Scientist: How does a binder grip a surface where acidic side chains and exposed backbone lie beside aromatic rings? That is the problem at this site on type III pantothenate kinase from Leptotrichia hofstadii, and the candidate is an 89-residue minibinder.

The target is: MAAKKLYPEKELLIIDFGTATTFDMIKDSTYMGGCILPGITLSINALFSNTAALPKIEFTEPETVLGINTISQINAGIFYGNVGAIKELILQYKNSFPNTYVIATGGQGQKISEYIEEIDEYVAKLGEMGIFEFYTKLHKNK

The starting binder is: NELKEALKEFLDEFADEDAKEFITILQLFLKRRAVEYIEKLVEYGGEGFNEESYRLVLEIQEKVEKVISEHPDDPEKAAEEIKEYLKKL

The two are predicted to dock like this:
């Protein structure tokens, strides 16, 4: 619907900030490929997997990359590591598709998107829709 | 099998789409399903992880990729073969 009016082209990279973060590259209605990496939730879960002895932490956006205690060091590494990974992955797609328009969606990624100038637009209205549901909705409203 | 039922519903809804769009929507659908199975594995200590459906979605993705590669300039032929494959699952 709105995406078709705003994205009439051509080369589209869609990033879904869910529990896993996914990238999907589409050119001229053809799926070119993508990648999958853990988002913030899965990254935290990986540190606490298979242990009942450690208290589970809730993610808190860090003020600095220089965490002083264990919790702030985990938050810093996960947050800034994710930002860096997303920027690098966008760059890699743009090496092959230089005119790519980058759309981000997914409820967990709004804050991360503010740190990533390489994202052209964040579409929060689609909420927790996955990339499949987002693309399908776009087609049904044409 | 839960994935097979979902694919029957997918075909009922999208089989008449343009061939390139059908293939792209299918690839996005399969990826979404694979990611959901992986998320079940890590989010709830593996409770609800459907290994059979996860292995099947990977098998289907390989078949779809192979059919596409066999018809690089003929998406209508690729989509037709993919639809026949999915109906036989």
């Amino acid at each position: 619907m709105a995406a078709k009016k705003l994205y009439p082209e051509k080369e589209l990279l869609i990033i879904d900030f869910g529990t896993a973060t996914t990238f999907d590259m589409i050119k001229d209605s053809t799926y070119m490929g993508g990648c999958i990496l853990p988002g913030i939730t899965l990254s935290i879960n990986a540190l606490f997997s298979n242990t009942a002895a450690l208290p589970k932490i809730e993610f808190t956006e860090p003020e600095t990359v220089l965490g002083i205690n264990t919790i702030s060091q985990i938050n810093a590494g996960i947050f800034y590591g994710n930002v860096g990974a997303i920027k690098e992955l966008i760059l890699q797609y743009k090496n092959s598709f230089p005119n790519t328009y980058v759309i981000a969606t997914g409820g967990q990624g709004q804050k991360i998107s503010e740190y990533i100038e390489e994202i052209d637009e964040y579409v929060a209205k689609l909420g927790e829709m996955g990339i499949f549901e987002f693309y399908t909705k776009l087609h049904k409203n044409k | 099998n839960e994935l097979k039922e979902a694919l029957k519903e997918f075909l009922d809804e999208f089989a008449d789409e343009d061939a390139k769009e059908f293939i792209t929507i299918l690839q996005l659908f399969l990826k979404r399903r694979a990611v959901e199975y992986i998320e079940k594995l890590v989010e709830y200590g593996g409770e609800g992880f459907n290994e059979e459906s996860y292995r099947l979605v990977l098998e289907i993705q390989e078949k779809v990729e192979k059919v596409i590669s066999e018809h690089p300039d003929d998406p209508e032929k690729a989509a037709e073969e993919i639809k026949e494959y999915l109906k036989k699952l």

Colleague: The structures and binding effects here all come from computation, not from laboratory measurement. The binder meets the target mainly through its second helix, with help from its first. Every mutation is in the binder, and each mutant is built on and compared with the running best, initially the starting design.

Scientist: Can E13D with F14I be regarded as beneficial?

Colleague: No, the pair is predicted to be inconsequential, so it is not kept. In the first helix, Glu13 loses its salt bridge to target Lys140, and Ile14 lacks the phenylalanine's contacts with target Phe132 and Thr136. Those interactions seem dispensable.

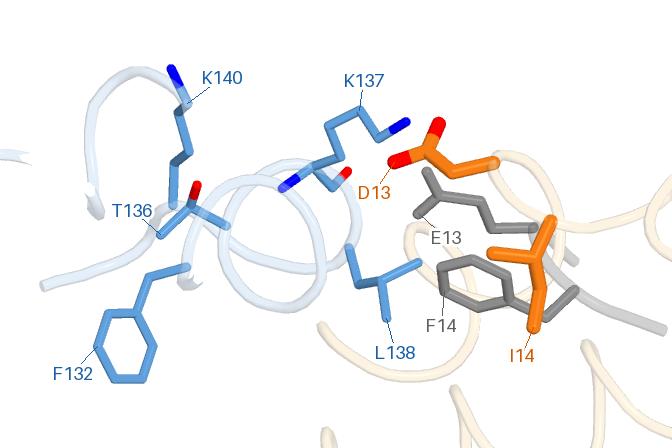
F14I and E13D near target Phe132, Thr136 and Lys140, with old side chains gray, new ones orange and target residues blue. Only one of the repeated predictions is pictured each time, with dashes for its possible hydrogen bonds; the discussion ignores those that don't recur across predictions.

Scientist: Is the K20N, T24N, Q27S, R32K mutant worth pursuing?

Colleague: No, it is predicted to bind far worse. The second helix loses hydrogen bonds from Lys20 and Thr24 to the target backbone at Asp28, Ser29 and Tyr31. Ser27 hardly reaches target Tyr31, and position 32 trades a salt bridge with target Asp16 for contact with Phe132. The backbone bonds may matter, but no mutation is isolated.

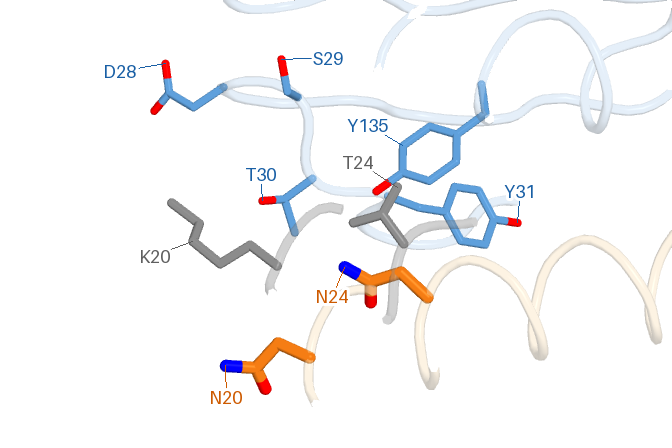
T24N and K20N beside target Asp28, Ser29 and Tyr31.

Scientist: Is the L28A, F29M mutant predicted to bind more strongly?

Colleague: No, more weakly. Midway along the second helix, Leu28 nestles among target Asp24, Tyr31, Phe132 and Tyr135, whereas alanine reaches only Phe132. Met29 also loses the phenylalanine's contact with that target ring, so the aromatic patch is probably left underfilled.

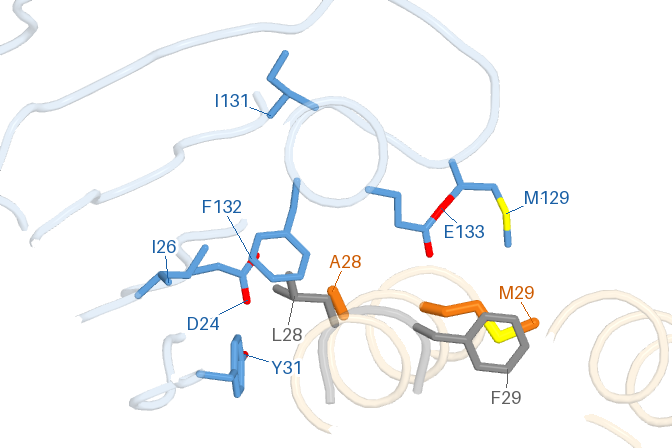
L28A and F29M with target Asp24, Tyr31 and Phe132.

Scientist: Are I25T, Q27L, R32Q and V42I together deleterious?

Colleague: No, they are neutral in the predictions. Thr25 retains target Phe132 but loses Tyr135, while Leu27 and Ile42 preserve contacts with target Tyr31 and Leu42. Gln32 replaces the salt bridge to target Asp16 with hydrogen bonds to the backbone from Ile131 to Glu133, which may compensate.

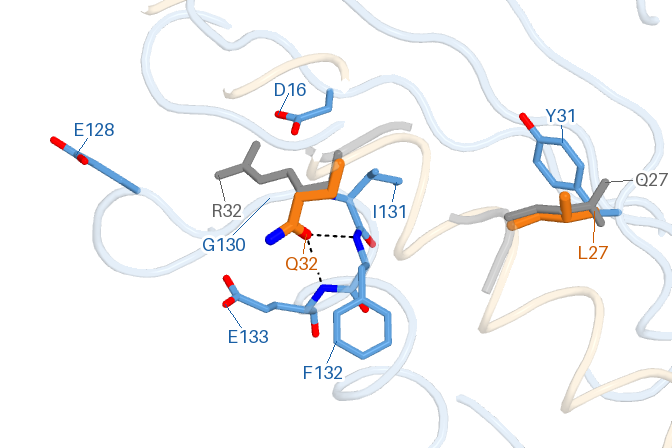
R32Q and Q27L with target Asp16, Tyr31 and Phe132.

Scientist: Do E17M, K31E, R32K and E39N benefit engagement of the target?

Colleague: No, they are computed to be highly detrimental. Lys31 forms a salt bridge with target Asp24, hydrogen-bonds to the backbone of Phe23 and Cys35, and lies against Thr22 and Ile36. Glutamate instead puts a negative charge beside that aspartate, a likely source of repulsion. Lys32 and Asn39 also lose bonds to target Asp16 and Ala20, although Met17 gains contact with target His139.

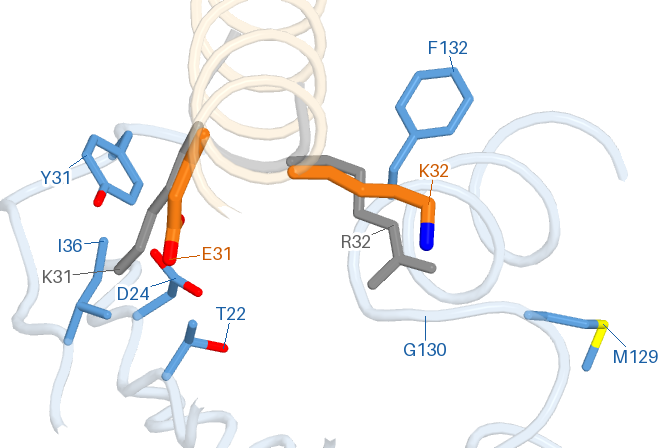
K31E and R32K with target Thr22, Asp24 and Phe132.

Scientist: Is E13D, E17R, E21Y and R32A a combination worth pursuing?

Colleague: Not for binding, which is predicted to be unchanged. The salt bridges to target Lys140 and Asp16 disappear, as do Glu21's hydrogen bonds. Possibly offsetting this, Tyr21 rests against target Tyr135, His139 and Lys142, and Arg17, in a binder loop, bonds to the backbone of target Lys142.

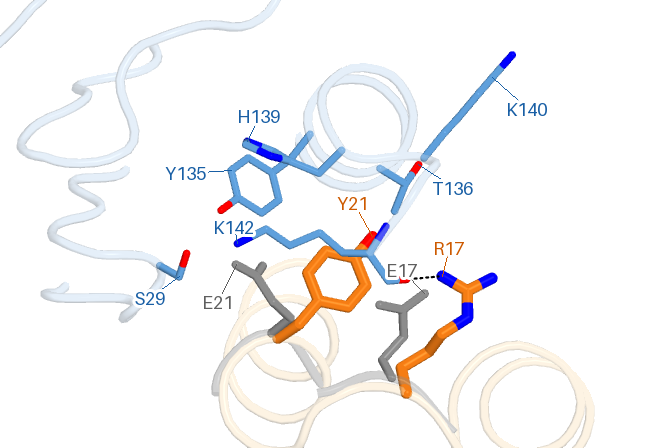
E21Y and E17R near target Tyr135, His139 and Lys142.

Scientist: Are T24A, K31N, E39W and V42N predicted to strengthen binding?

Colleague: No, to weaken it greatly. This mutant cannot be placed reliably on the target, so its contacts are unknown. Thr24, Lys31 and Glu39 all bond to target backbone in the running best, and replacing them together may remove too much anchoring.

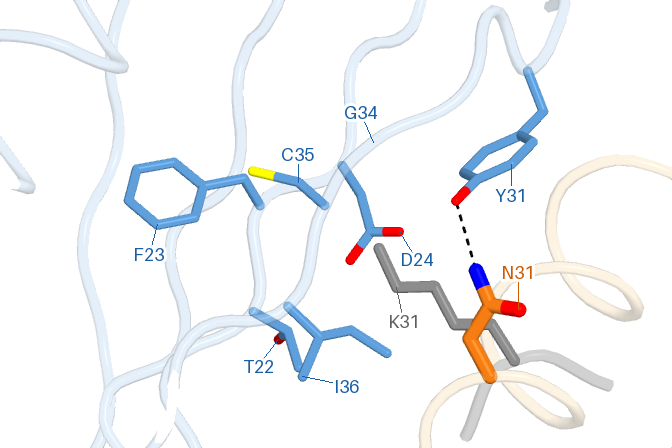
K31N with target Phe23, Asp24 and Cys35.

Scientist: Is Q27V with E39T deleterious?

Colleague: No, its modelled effect is neutral. Valine takes over the glutamine's contact with target Tyr31. Thr39 still touches target Thr19 but lacks the glutamate's hydrogen bond to Ala20, suggesting that this bond is expendable.

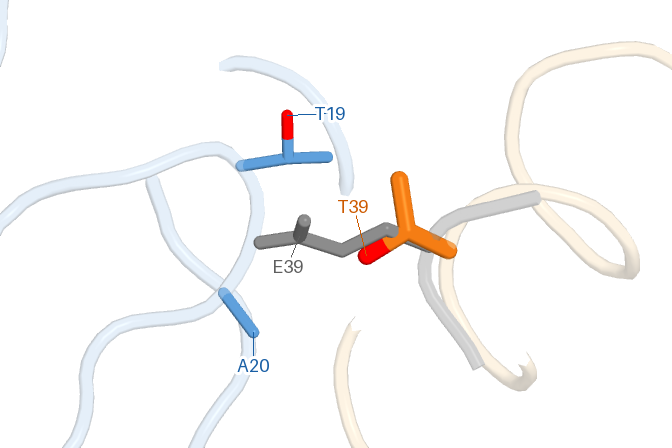
E39T beside target Thr19 and Ala20.

Scientist: Can E17S, Q27M, K31V and E39L be counted as beneficial?

Colleague: No, they are predicted to be detrimental. Met27 still meets target Tyr31, and Leu39 meets target Thr19 and Leu42, but Val31 keeps only target Ile36. Valine cannot supply lysine's salt bridge or hydrogen bonds, which plausibly explains the decline.

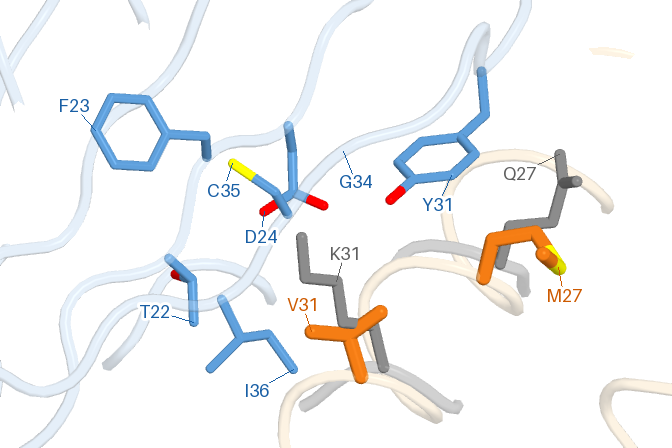
K31V and Q27M with target Asp24, Tyr31 and Ile36.

Scientist: Is the E21K, L28Y, K31R, E39Q mutant worth taking further?

Colleague: No, it is expected to bind worse. Arg31 preserves the salt bridge to target Asp24 but not lysine's backbone hydrogen bonds, and Lys21 loses the glutamate's hydrogen bonds. Tyr28 leaves the target's aromatic rings for Glu128 and Ile131, and the whole binder shifts. The bulkier side chains may not fit the original arrangement.

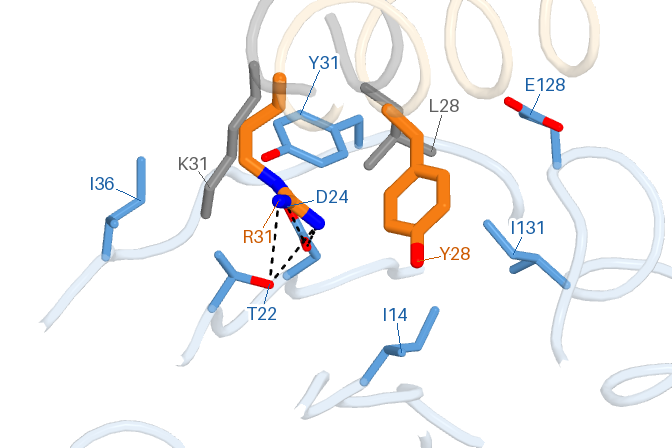
K31R and L28Y with target Asp24, Glu128 and Ile131.

Scientist: Is the E21K, K31E mutant predicted to bind more tightly?

Colleague: No, far more weakly. Glu31 again faces the like charge of target Asp24, and Lys21 loses hydrogen bonds to target Ser29, Tyr135 and His139. Since the mutant containing E21Y tolerates losing those bonds, position 31 is the likelier cause.

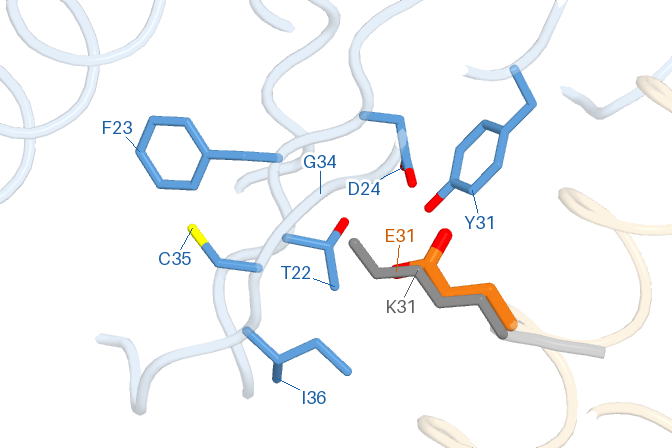
K31E beside target Thr22, Asp24 and Ile36.

Scientist: Is E39V with E59A deleterious?

Colleague: No, it is predicted to be advantageous, and it becomes the running best. Val39 keeps contact with target Thr19 and gives up Ala20, while position 59, in the third helix, has no lasting target contact before or after. Shedding negative charge might help near an acidic site, but the contacts do not explain the gain.

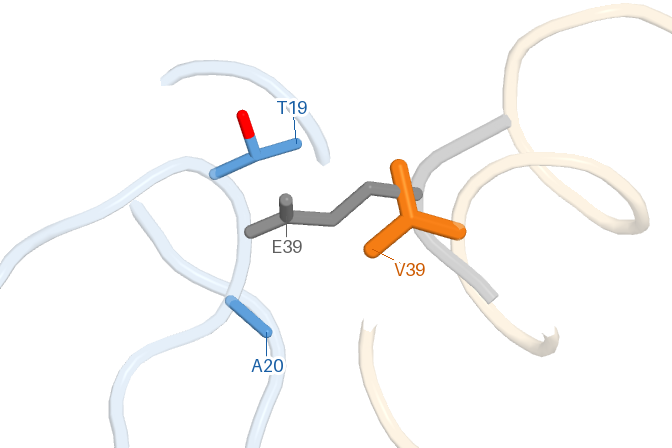
E39V beside target Thr19 and Ala20.

Scientist: On that background, can I25Y with L28V be regarded as beneficial?

Colleague: No, the predictions make it strongly detrimental. Tyr25 keeps target Phe132 and Tyr135 and adds a hydrogen bond to Thr136. Val28 touches target Tyr31 and Phe132 but loses Asp24 and Tyr135. As with alanine, a shorter side chain at 28 may fill the space poorly, though the bulk of Tyr25 could contribute.

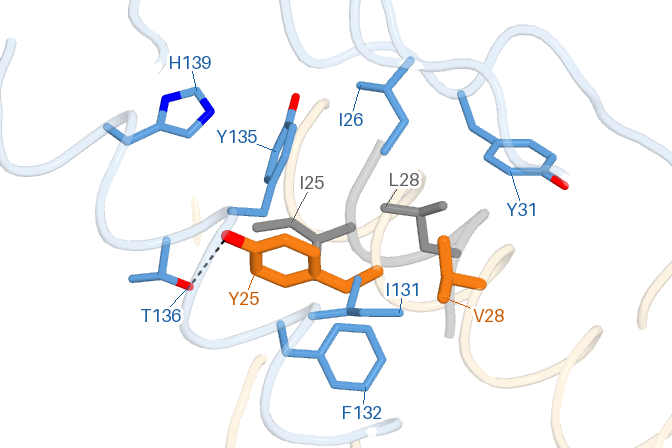
L28V and I25Y with target Tyr31, Phe132, Tyr135 and Thr136.

Scientist: Is the F10N, E17Y, K20R, V35R mutant worth pursuing?

Colleague: No, its computed binding is far worse. Asn10 loses contact with target Phe132, Tyr17 only grazes the target, and Arg20 bonds to target Thr30 instead of the Asp28 backbone. Arg35 gains a salt bridge to target Asp16 but abandons Ile36. The lost hydrophobic packing may outweigh the new polar contacts.

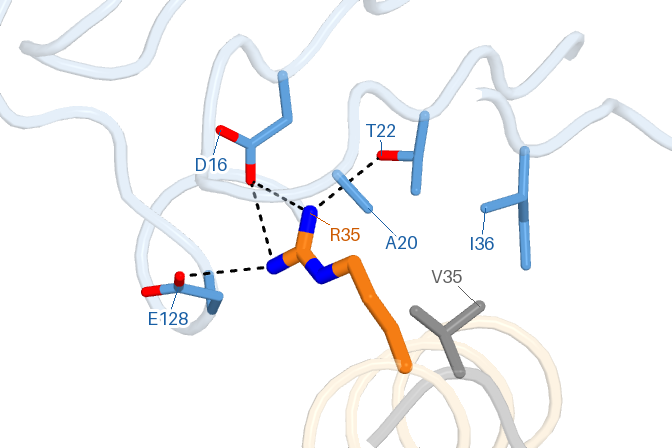
V35R with target Asp16, Thr22 and Ile36.

Scientist: Are F10Y, Q27N, F29H and V39L predicted to give stronger binding?

Colleague: No, much weaker. Yet positions 10 and 29 still touch target Phe132, 27 touches target Tyr31, and 39 touches target Thr19, so the contacts offer no explanation. Perhaps the more polar rings at 10 and 29 suit a hydrophobic patch less well.

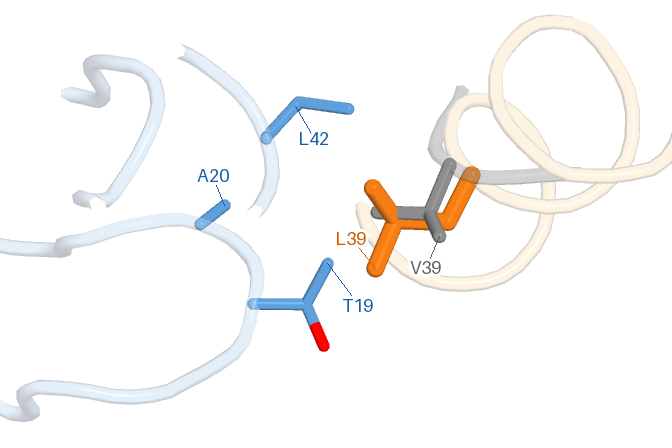
V39L near target Thr19, Ala20 and Leu42.

Scientist: Does F14Y with K88R harm binding?

Colleague: No, it is predicted to be neutral, and the running best stands. Tyr14 lies against target Phe132 and Thr136 as phenylalanine does, so the hydroxyl seems tolerated. Position 88, in the fourth helix, stays off the interface.

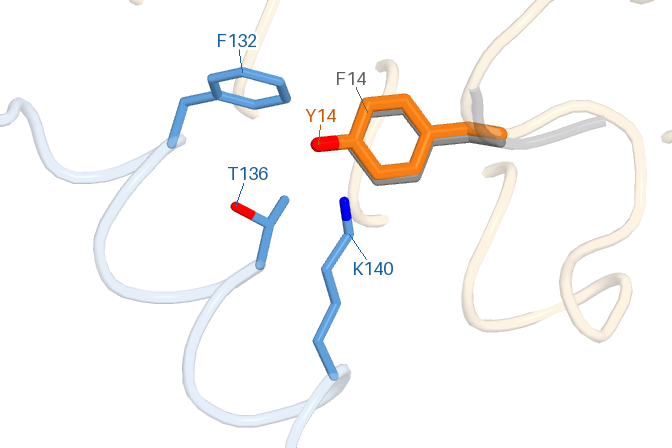
F14Y near target Phe132, Thr136 and Lys140.

Scientist: Can R32K with K88S be considered beneficial?

Colleague: No, it is computed to be inconsequential. In the running best, Arg32 pairs with target Glu133, touches Phe132 and bonds to the Met129 backbone. Lysine keeps the salt bridge and ring contact, which apparently suffices. Ser88 does not engage the target.

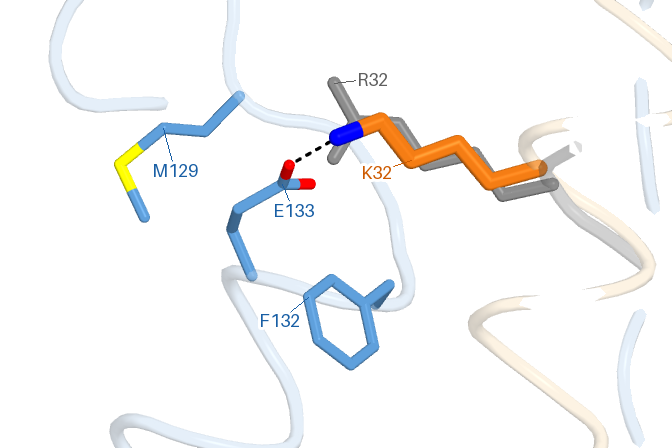
R32K with target Met129, Phe132 and Glu133.

Scientist: Is the A6M, F14Y, I25M, Y44D mutant worth pursuing?

Colleague: Yes, it is predicted to bind better and becomes the running best. Position 14 moves from target Phe132 and Thr136 to Met129, and Met25 exchanges target Tyr135 for Met129 while keeping Phe132. Flexible methionine may fit this hydrophobic patch well. Positions 6 and 44 make no lasting target contact, but indirect effects are possible, so no single mutation earns the credit.

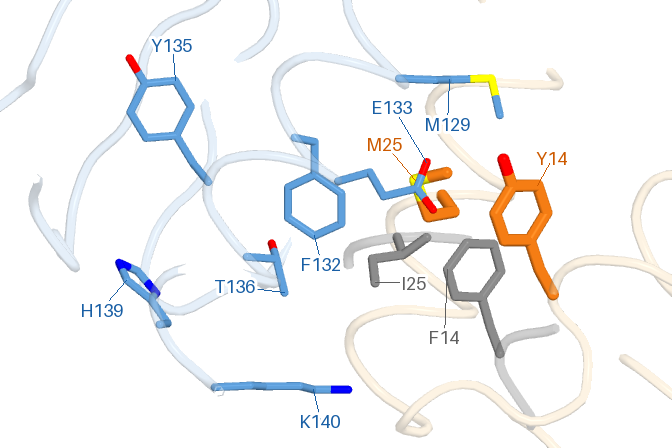
I25M and F14Y with target Met129, Phe132 and Tyr135.

Scientist: Is I38T with E43L deleterious?

Colleague: Yes, it is predicted to be, so it is not kept. Leu43, in a binder loop, adds target Thr19 and Asn45 to the glutamate's contact with Leu42. Position 38 engages the target in neither form, so lost contacts are not the explanation. Threonine might instead unsettle the binder's second helix.

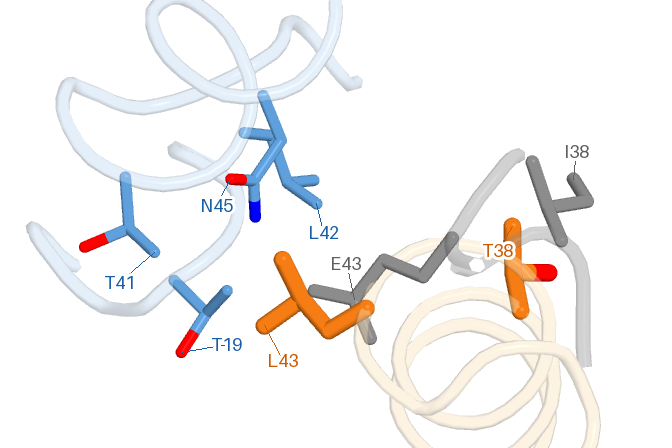
E43L and I38T with target Thr19, Leu42 and Asn45.

Scientist: Which design is best overall?

Colleague: The one carrying E39V and E59A, followed by A6M, F14Y, I25M and Y44D. It is predicted to bind far better than the start, with a confidently modelled interface.

Its sequence is: NELKEMLKEFLDEYADEDAKEFITMLQLFLKRRAVEYIVKLVEDGGEGFNEESYRLVLAIQEKVEKVISEHPDDPEKAAEEIKEYLKKL

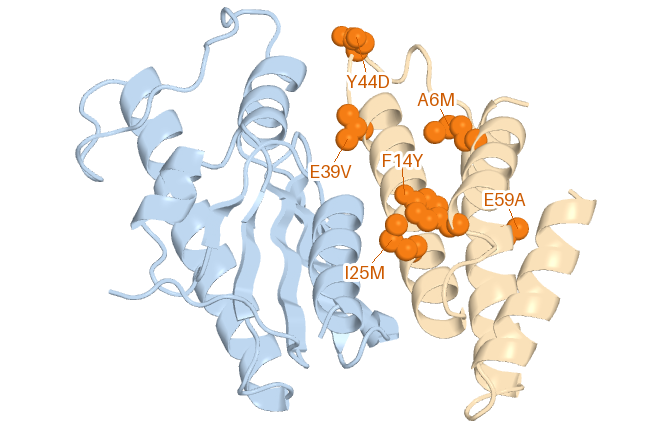
The whole final complex, with the target pale blue, the binder pale orange and side chains that differ from the start as orange spheres.

Scientist: So what does this target want from a binder?

Colleague: The predictions favor a helix with polar anchors beside hydrophobic packing. Lys31 pairs with target Asp24 and bonds to the nearby backbone, and every mutant replacing it fares worse, even with arginine. Lys20 and Thr24 hold the target backbone at Asp28, Ser29 and Tyr31. Leu28 fits among target Tyr31, Met129 and Phe132, while the binder's Phe10, Tyr14, Met25 and Phe29 gather around target Met129. Valine suits binder position 39, and positions 27 and 32 accept varied side chains.

Because the mutations come in groups, these preferences are inferences. The predictions argue against shrinking or enlarging Leu28, putting polar side chains at binder positions 10 and 29, giving up the backbone bonds of Thr24 and, most clearly, placing a negative charge at binder position 31.